Target (an ATPase, possibly just one domain of it): MDSVSPFDQVQLFAEYAELRQRAAALDEQVPACLQRISDKLPRISGESELADHYRSLLVGARSKALVSIENYHEAIPYLQTAESLIVQLNGHPDGQTEARGELLDRLDELIDAAVGMIDLAEQCFDDAQATDPDAVPPSILDDSLHPDV

Starting minibinder, 72 residues: QEFEKMSLSDLRDISYKIIAYIDDDKLEEYLPFFKKVIDRLEAKEELDDREKFLLALSKYFYEYYKKKKEAQ

A model of the two together, with the target as the first chain:
Amino acid sequence: MDSVSPFDQVQLFAEYAELRQRAAALDEQVPACLQRISDKLPRISGESELADHYRSLLVGARSKALVSIENYHEAIPYLQTAESLIVQLNGHPDGQTEARGELLDRLDELIDAAVGMIDLAEQCFDDAQATDPDAVPPSILDDSLHPDV
Amino acid sequence: QEFEKMSLSDLRDISYKIIAYIDDDKLEEYLPFFKKVIDRLEAKEELDDREKFLLALSKYFYEYYKKKKEAQ
Repeated sequence: MDSVSPFDQVQLFAEYAELRQRAAALDEQVPACLQRISDKLPRISGESELADHYRSLLVGARSKALVSIENYHEAIPYLQTAESLIVQLNGHPDGQTEARGELLDRLDELIDAAVGMIDLAEQCFDDAQATDPDAVPPSILDDSLHPDV
Repeated sequence: QEFEKMSLSDLRDISYKIIAYIDDDKLEEYLPFFKKVIDRLEAKEELDDREKFLLALSKYFYEYYKKKKEAQ
């Protein structure tokens, strides 16, 4: 008698591990991206159209970096609950097929939700990276090291 | 990289990479790696929740890879 479960426990565990990797990569990179933007933005000075343009770009990039952080942070509770389910699955004998099926269904739902949040976080991070703070022209930057005159 | 010098965070990151991207040509490397993770965690007097999880995951995939190797 063949099992026709729509969920492969190995596959779900692999998807969980991938999501942890993706979330960790975001946590390593997005806060640094946000910091670089946040450090540069107040240094843009003057009221020229060039200064206004770059302020607008950096404000938009900062917003995208913040949304990215918000989304991969929101995925964490789902991943934490998934951890609990994975431990429970390892504690259940193979002869408890209905209970294991319910845990696998819940795990799949949590993984699907976390995938959506991580996908959005990655998309927002890509959008934030489209603006390079180091490309801001020096002519519109406040040079606090200017010699006293 | 020497196993004994790896932090728990390093071991977890490597474990997730292996599990996310299973390569059947590397089963000979995966089994000893997960065995070492299990042995290191079981040697500790107390495990926090993240260590308990890593131990559970490592035991599951150690047995999975062991069965997969034996089925060849």

The site is a helical surface where the target's Val10, Phe13, Ala14, Tyr16, Ala17 and Ile86 offer nonpolar packing among polar neighbours. The binder meets it with Tyr16, Ile19 and Ala20 on helix 1, and Phe53, Ala56, Leu57, Tyr60, Phe61 and Tyr64 on helix 3. All structures and binding changes here are computed, with none confirmed by measurement.

The A20V mutant is predicted to bind more avidly than the starting design. Binder position 20 rests against the target's Ala17 and Glu18 both before and after, so valine's extra methyl groups probably fill the same space more snugly. This becomes the current lead.

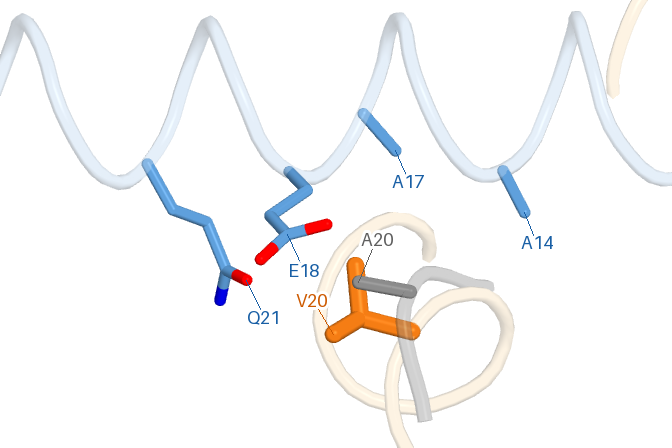
A20V beside target Ala14, Ala17, Glu18 and Gln21, with the old side chain gray, the new one orange and target residues blue. In every panel, a dashed line is a polar contact in that particular model; some don't hold up in repeat predictions, and the text doesn't count them.

The short version for V20A/L57M: worse predicted binding. Binder Val20 had covered target Ala17 and Glu18, while Leu57 only grazed target Phe13 and Asn90. The mutant cannot be placed reliably. Undoing the valine is a plausible cause, and methionine's own effect is unknown. The current lead stays.

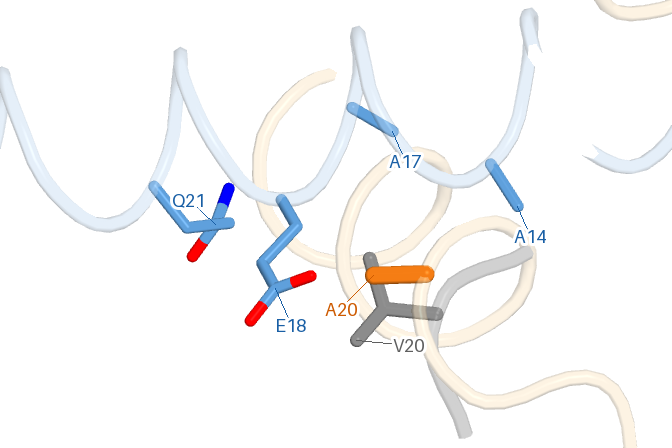
V20A beside target Ala14, Ala17, Glu18 and Gln21.

What Y16A/A56E/F61H is predicted to do to binding is weaken it sharply. In the current lead, binder Tyr16 lies across target Tyr16, Ala17, Arg20 and Gln21. Binder Ala56 meets target Val87 and hydrogen-bonds through its backbone to target Asn90, and binder Phe61 leans on target Phe13. The rejected mutant has no dependable pose. Removing a ring, crowding in a charge and making an aromatic contact more polar could each contribute.

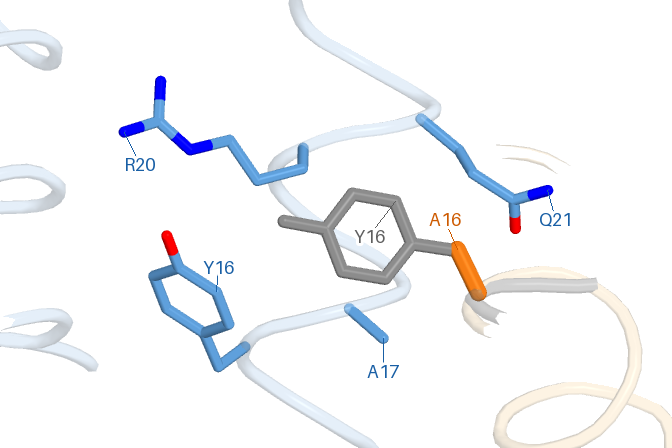
Y16A, laid onto the earlier design's pose, with target Tyr16, Ala17, Arg20 and Gln21.

The L8I mutant is expected to bind more tightly than the current lead, and replaces it. Neither side chain at this helix 1 position keeps contact with the target, so the interface doesn't explain the gain.

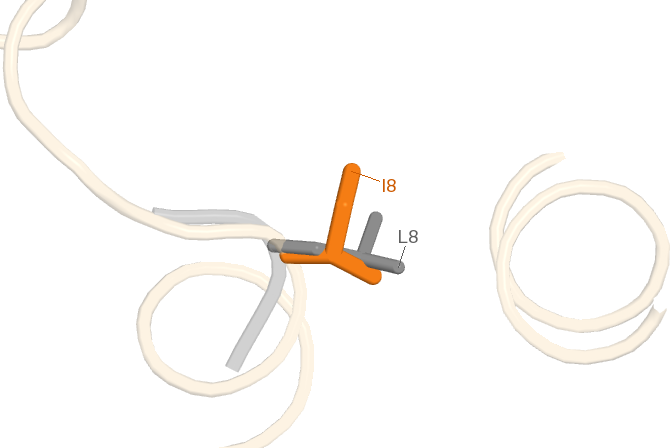
L8I, with no target residue close enough to draw.

For Y60P/Y64E, the short version is better predicted binding. Binder Tyr60 had touched target Gln9, Val10 and Phe13 and hydrogen-bonded to the target backbone at Pro6 and Val10. Proline keeps only Phe13, and binder Glu64 merely brushes target Val10, where Tyr64 had packed.

Elsewhere on helix 3, Ala56 loses its hydrogen bond to target Asn90, but binder Ala56, Leu57 and Phe61 gain packing against target Ile86, Phe13 and Ala14, respectively. Proline usually strains a helix, yet shedding the bulky rings may let this one settle better. Both mutations carry forward and share the credit.

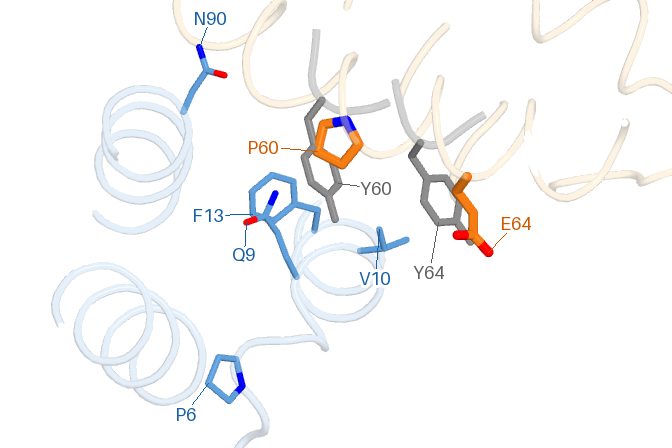
Y60P/Y64E with target Pro6, Gln9, Val10, Phe13 and Asn90.

P60K is expected to weaken binding greatly. Binder Pro60 sits against target Phe13, and with lysine there is no trustworthy model of the complex. A long, charged side chain probably suits that nonpolar spot poorly, and proline stays.

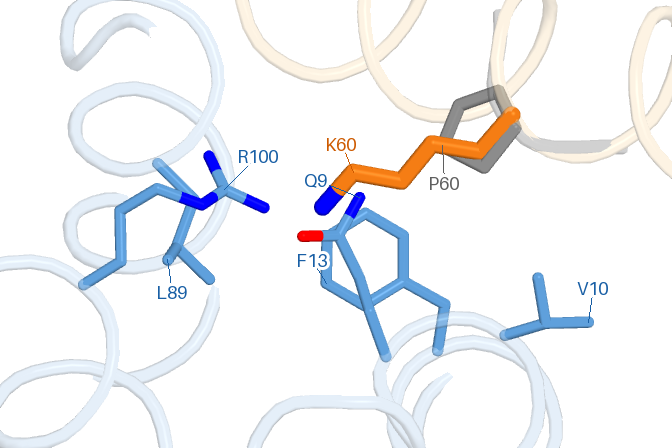
P60K, laid onto the earlier design's pose, with target Gln9, Val10, Phe13, Leu89 and Arg100.

The K17Q/L55V/K59Y mutant is predicted to bind far less avidly than the current lead. Before and after, binder position 17 only skims target Gln21, as positions 55 and 59 do target Asn90. However, binder Phe61 loses target Phe13 and Ala14, while Pro60 picks up target Gln9. This suggests that changes at the rim can shift helix 3's central packing, though no single mutation can be blamed. All are dropped.

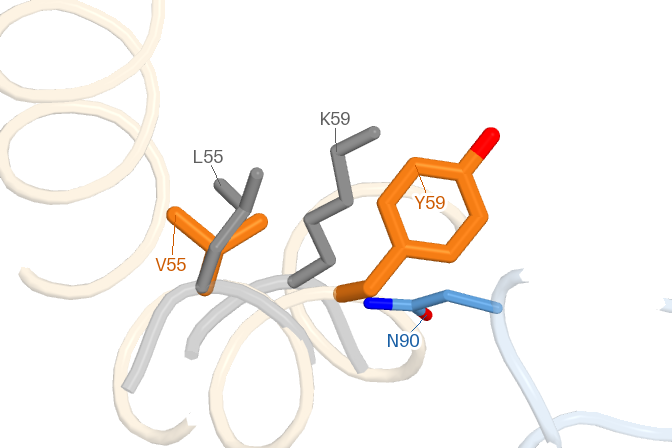
L55V/K59Y beside target Asn90.

K17R, in short: no change expected. Arginine keeps the positive charge and the glancing contact with target Gln21, which fits a peripheral role on helix 1. The current lead retains lysine.

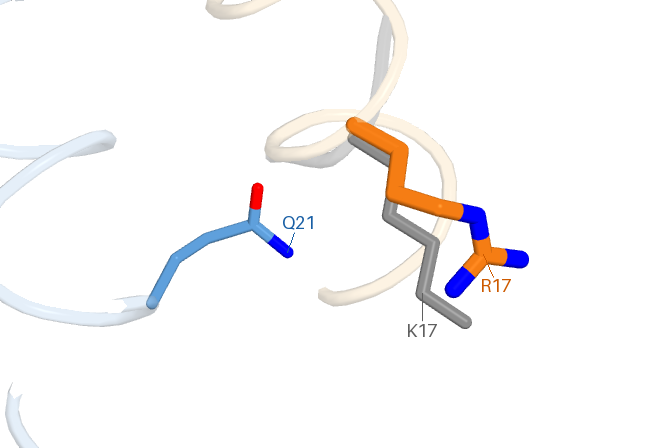
K17R beside target Gln21.

P60V is predicted to leave binding about as it is. Valine keeps proline's contact with target Phe13 and adds target Val10, without evident benefit. Taken with the tyrosine and lysine results, this suggests that a compact nonpolar side chain matters more than proline's unusual backbone. Pro60 remains in the binder.

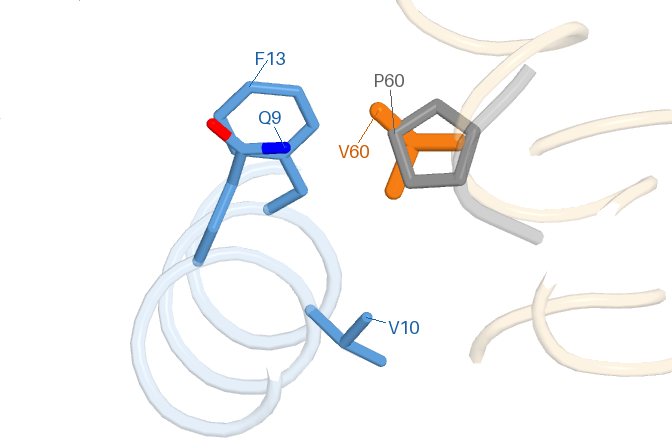
P60V with target Gln9, Val10 and Phe13.

The Y16M mutant is expected to bind much more weakly than the current lead. Binder Tyr16 spans target Tyr16, Ala17, Arg20 and Gln21, whereas the methionine version finds no convincing placement. A flexible hydrophobic chain apparently cannot replace the broad, polar-tipped ring, which also fits the earlier mutant carrying alanine here. Tyrosine is kept.

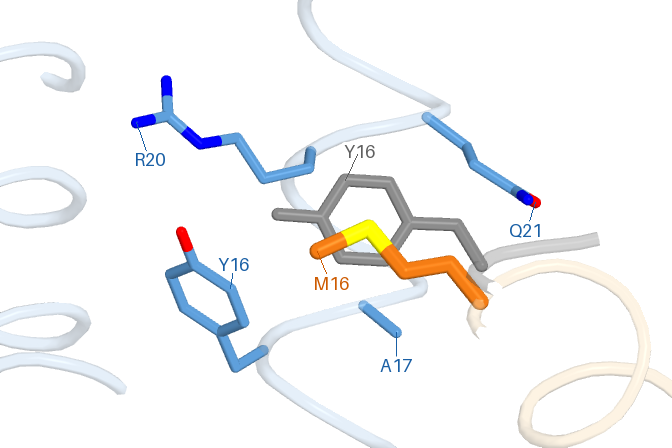
Y16M with target Tyr16, Ala17, Arg20 and Gln21.

The short version for S9D: better computed binding, and it joins the current lead. Neither residue steadily touches the target, so contacts give no reason. Aspartate near the start of a helix often stabilizes it, which is one possibility for helix 1.

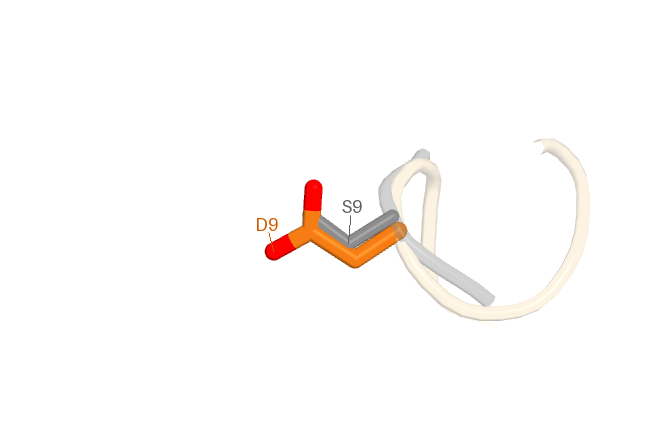
S9D, with no target residue close enough to draw.

What K52Q is expected to do to binding is very little. Lysine and glutamine at this helix 3 position both just reach target Val87, so the charge seems unimportant there. The mutation is not adopted.

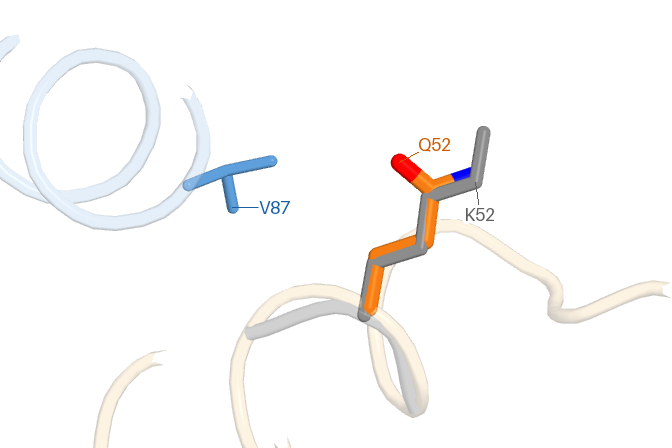
K52Q beside target Val87.

The R12K mutant is predicted to bind less avidly than the current lead, so arginine stays. This helix 1 position remains positively charged and has no lasting target contact either way, leaving the loss unexplained.

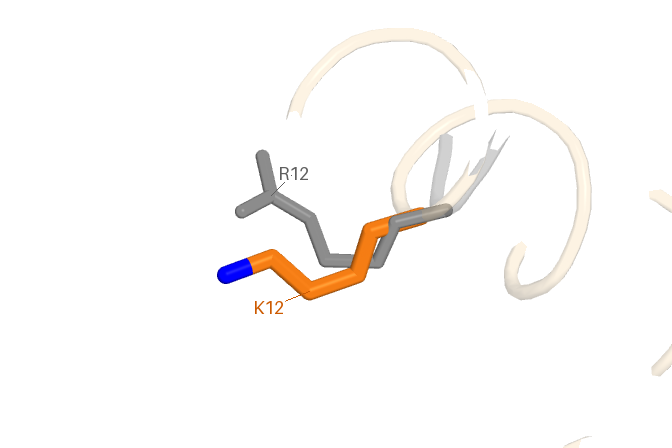
R12K, with no target residue close enough to draw.

For L31I/K52Q, the answer is worse predicted binding. Binder position 31, on helix 2, stays off the interface, and position 52 still grazes target Val87. Binder Phe61 loses target Ala14 as Pro60 gains target Gln9. Since K52Q alone looked neutral, suspicion falls on L31I or the pairing, perhaps through altered packing between the binder's helices. Neither is kept.

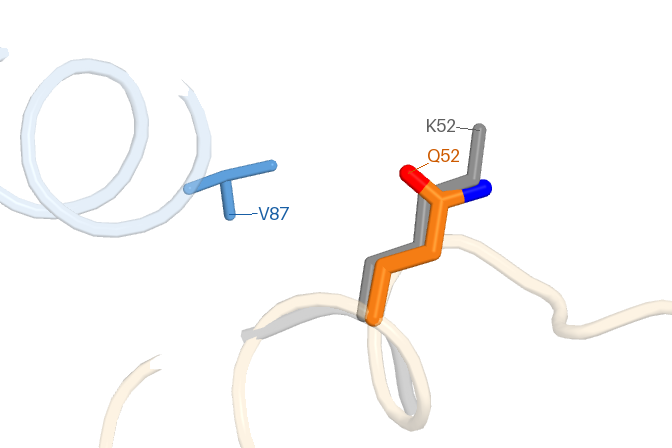
K52Q beside target Val87.

E2S/K5E/P32D is predicted to strengthen binding, and becomes the current lead. Binder positions 2 and 5 lie in a loop and position 32 in helix 2, all without steady target contact before or after. Removing a helical proline or making the binder more negative might help, but the contacts don't say, and the effects cannot be separated.

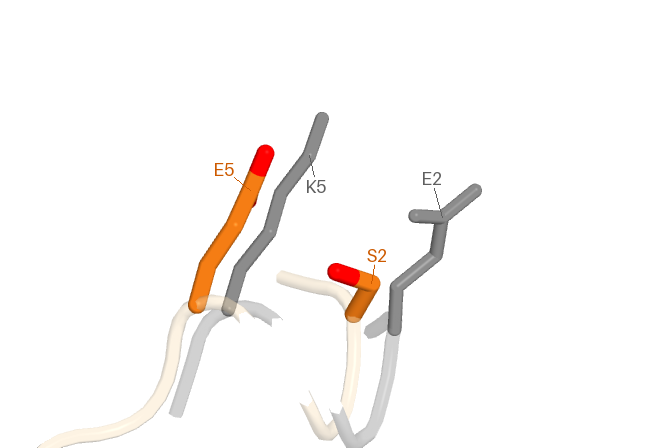
E2S/K5E, with no target residue close enough to draw.

The I19Y/V20F/L57F mutant is expected to bind far less avidly than the current lead. Binder position 19 keeps target Ala14 but loses Ala17, and position 20 trades target Ala17 and Glu18 for Ala14. Binder Phe57 reaches target Ala17 as well as Phe13, and binder Tyr16 gains a backbone hydrogen bond to target Gln21. Despite those additions, the rings together probably push helix 1 out of its close fit. The mutant is discarded.

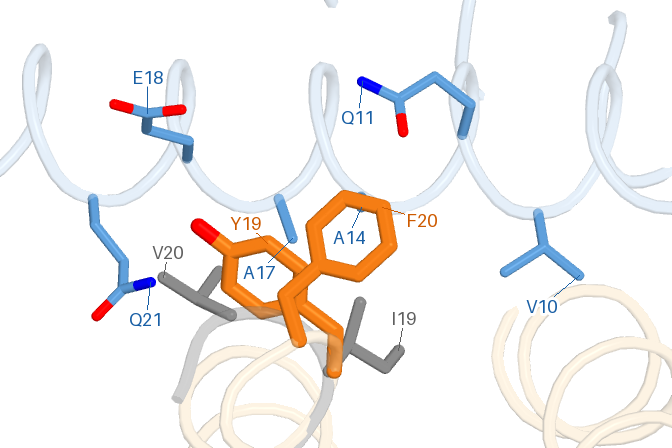
I19Y/V20F, with the old binder laid onto the new pose, beside target Val10, Gln11, Ala14, Ala17, Glu18 and Gln21.

The best design overall carries E2S/K5E/L8I/S9D/A20V/P32D/Y60P/Y64E. It has a confidently modelled interface and is predicted to bind far better than the start.

Final sequence: QSFEEMSIDDLRDISYKIIVYIDDDKLEEYLDFFKKVIDRLEAKEELDDREKFLLALSKPFYEEYKKKKEAQ

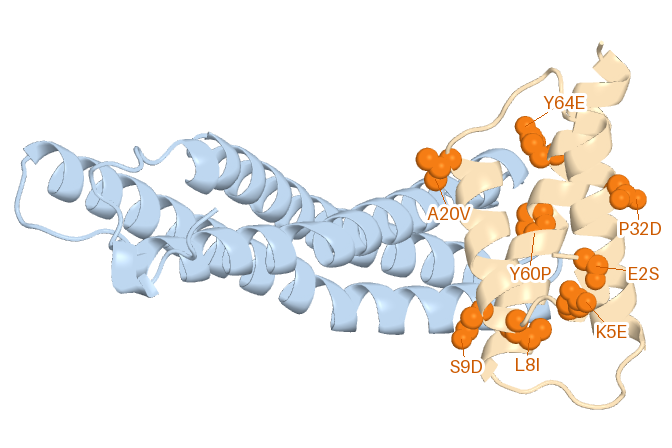
The final complex, with the target pale blue, the binder pale orange and side chains that differ from the start as orange spheres.

On binder helix 1, the predictions favor tyrosine at 16, lying across target Tyr16, Ala17, Arg20 and Gln21. Next to it they favor modest branched side chains, Ile19 and Val20, over target Ala14, Ala17 and Glu18.

On helix 3, the favored arrangement surrounds target Phe13 with Leu57, a compact proline or valine at 60, and Phe61. That last ring also reaches target Val10 and Ala14, and losing its Ala14 contact accompanies weaker predicted binding. Binder Phe53, never varied, covers target Tyr16, Glu83, Ile86 and Val87. Binder Lys52 meets target Val87, small Ala56 fits against target Ile86 and Asn90, and Glu64 rests on target Val10. Away from the interface, the predictions prefer Ile8, Asp9, Arg12 and the Ser2/Glu5/Asp32 combination in the binder.

They argue against removing the binder's ring at 16, putting lysine at 60, or loading 19, 20 and 57 with aromatics together. Be wary, too, of mutations elsewhere that pull binder Phe61 away from its packing.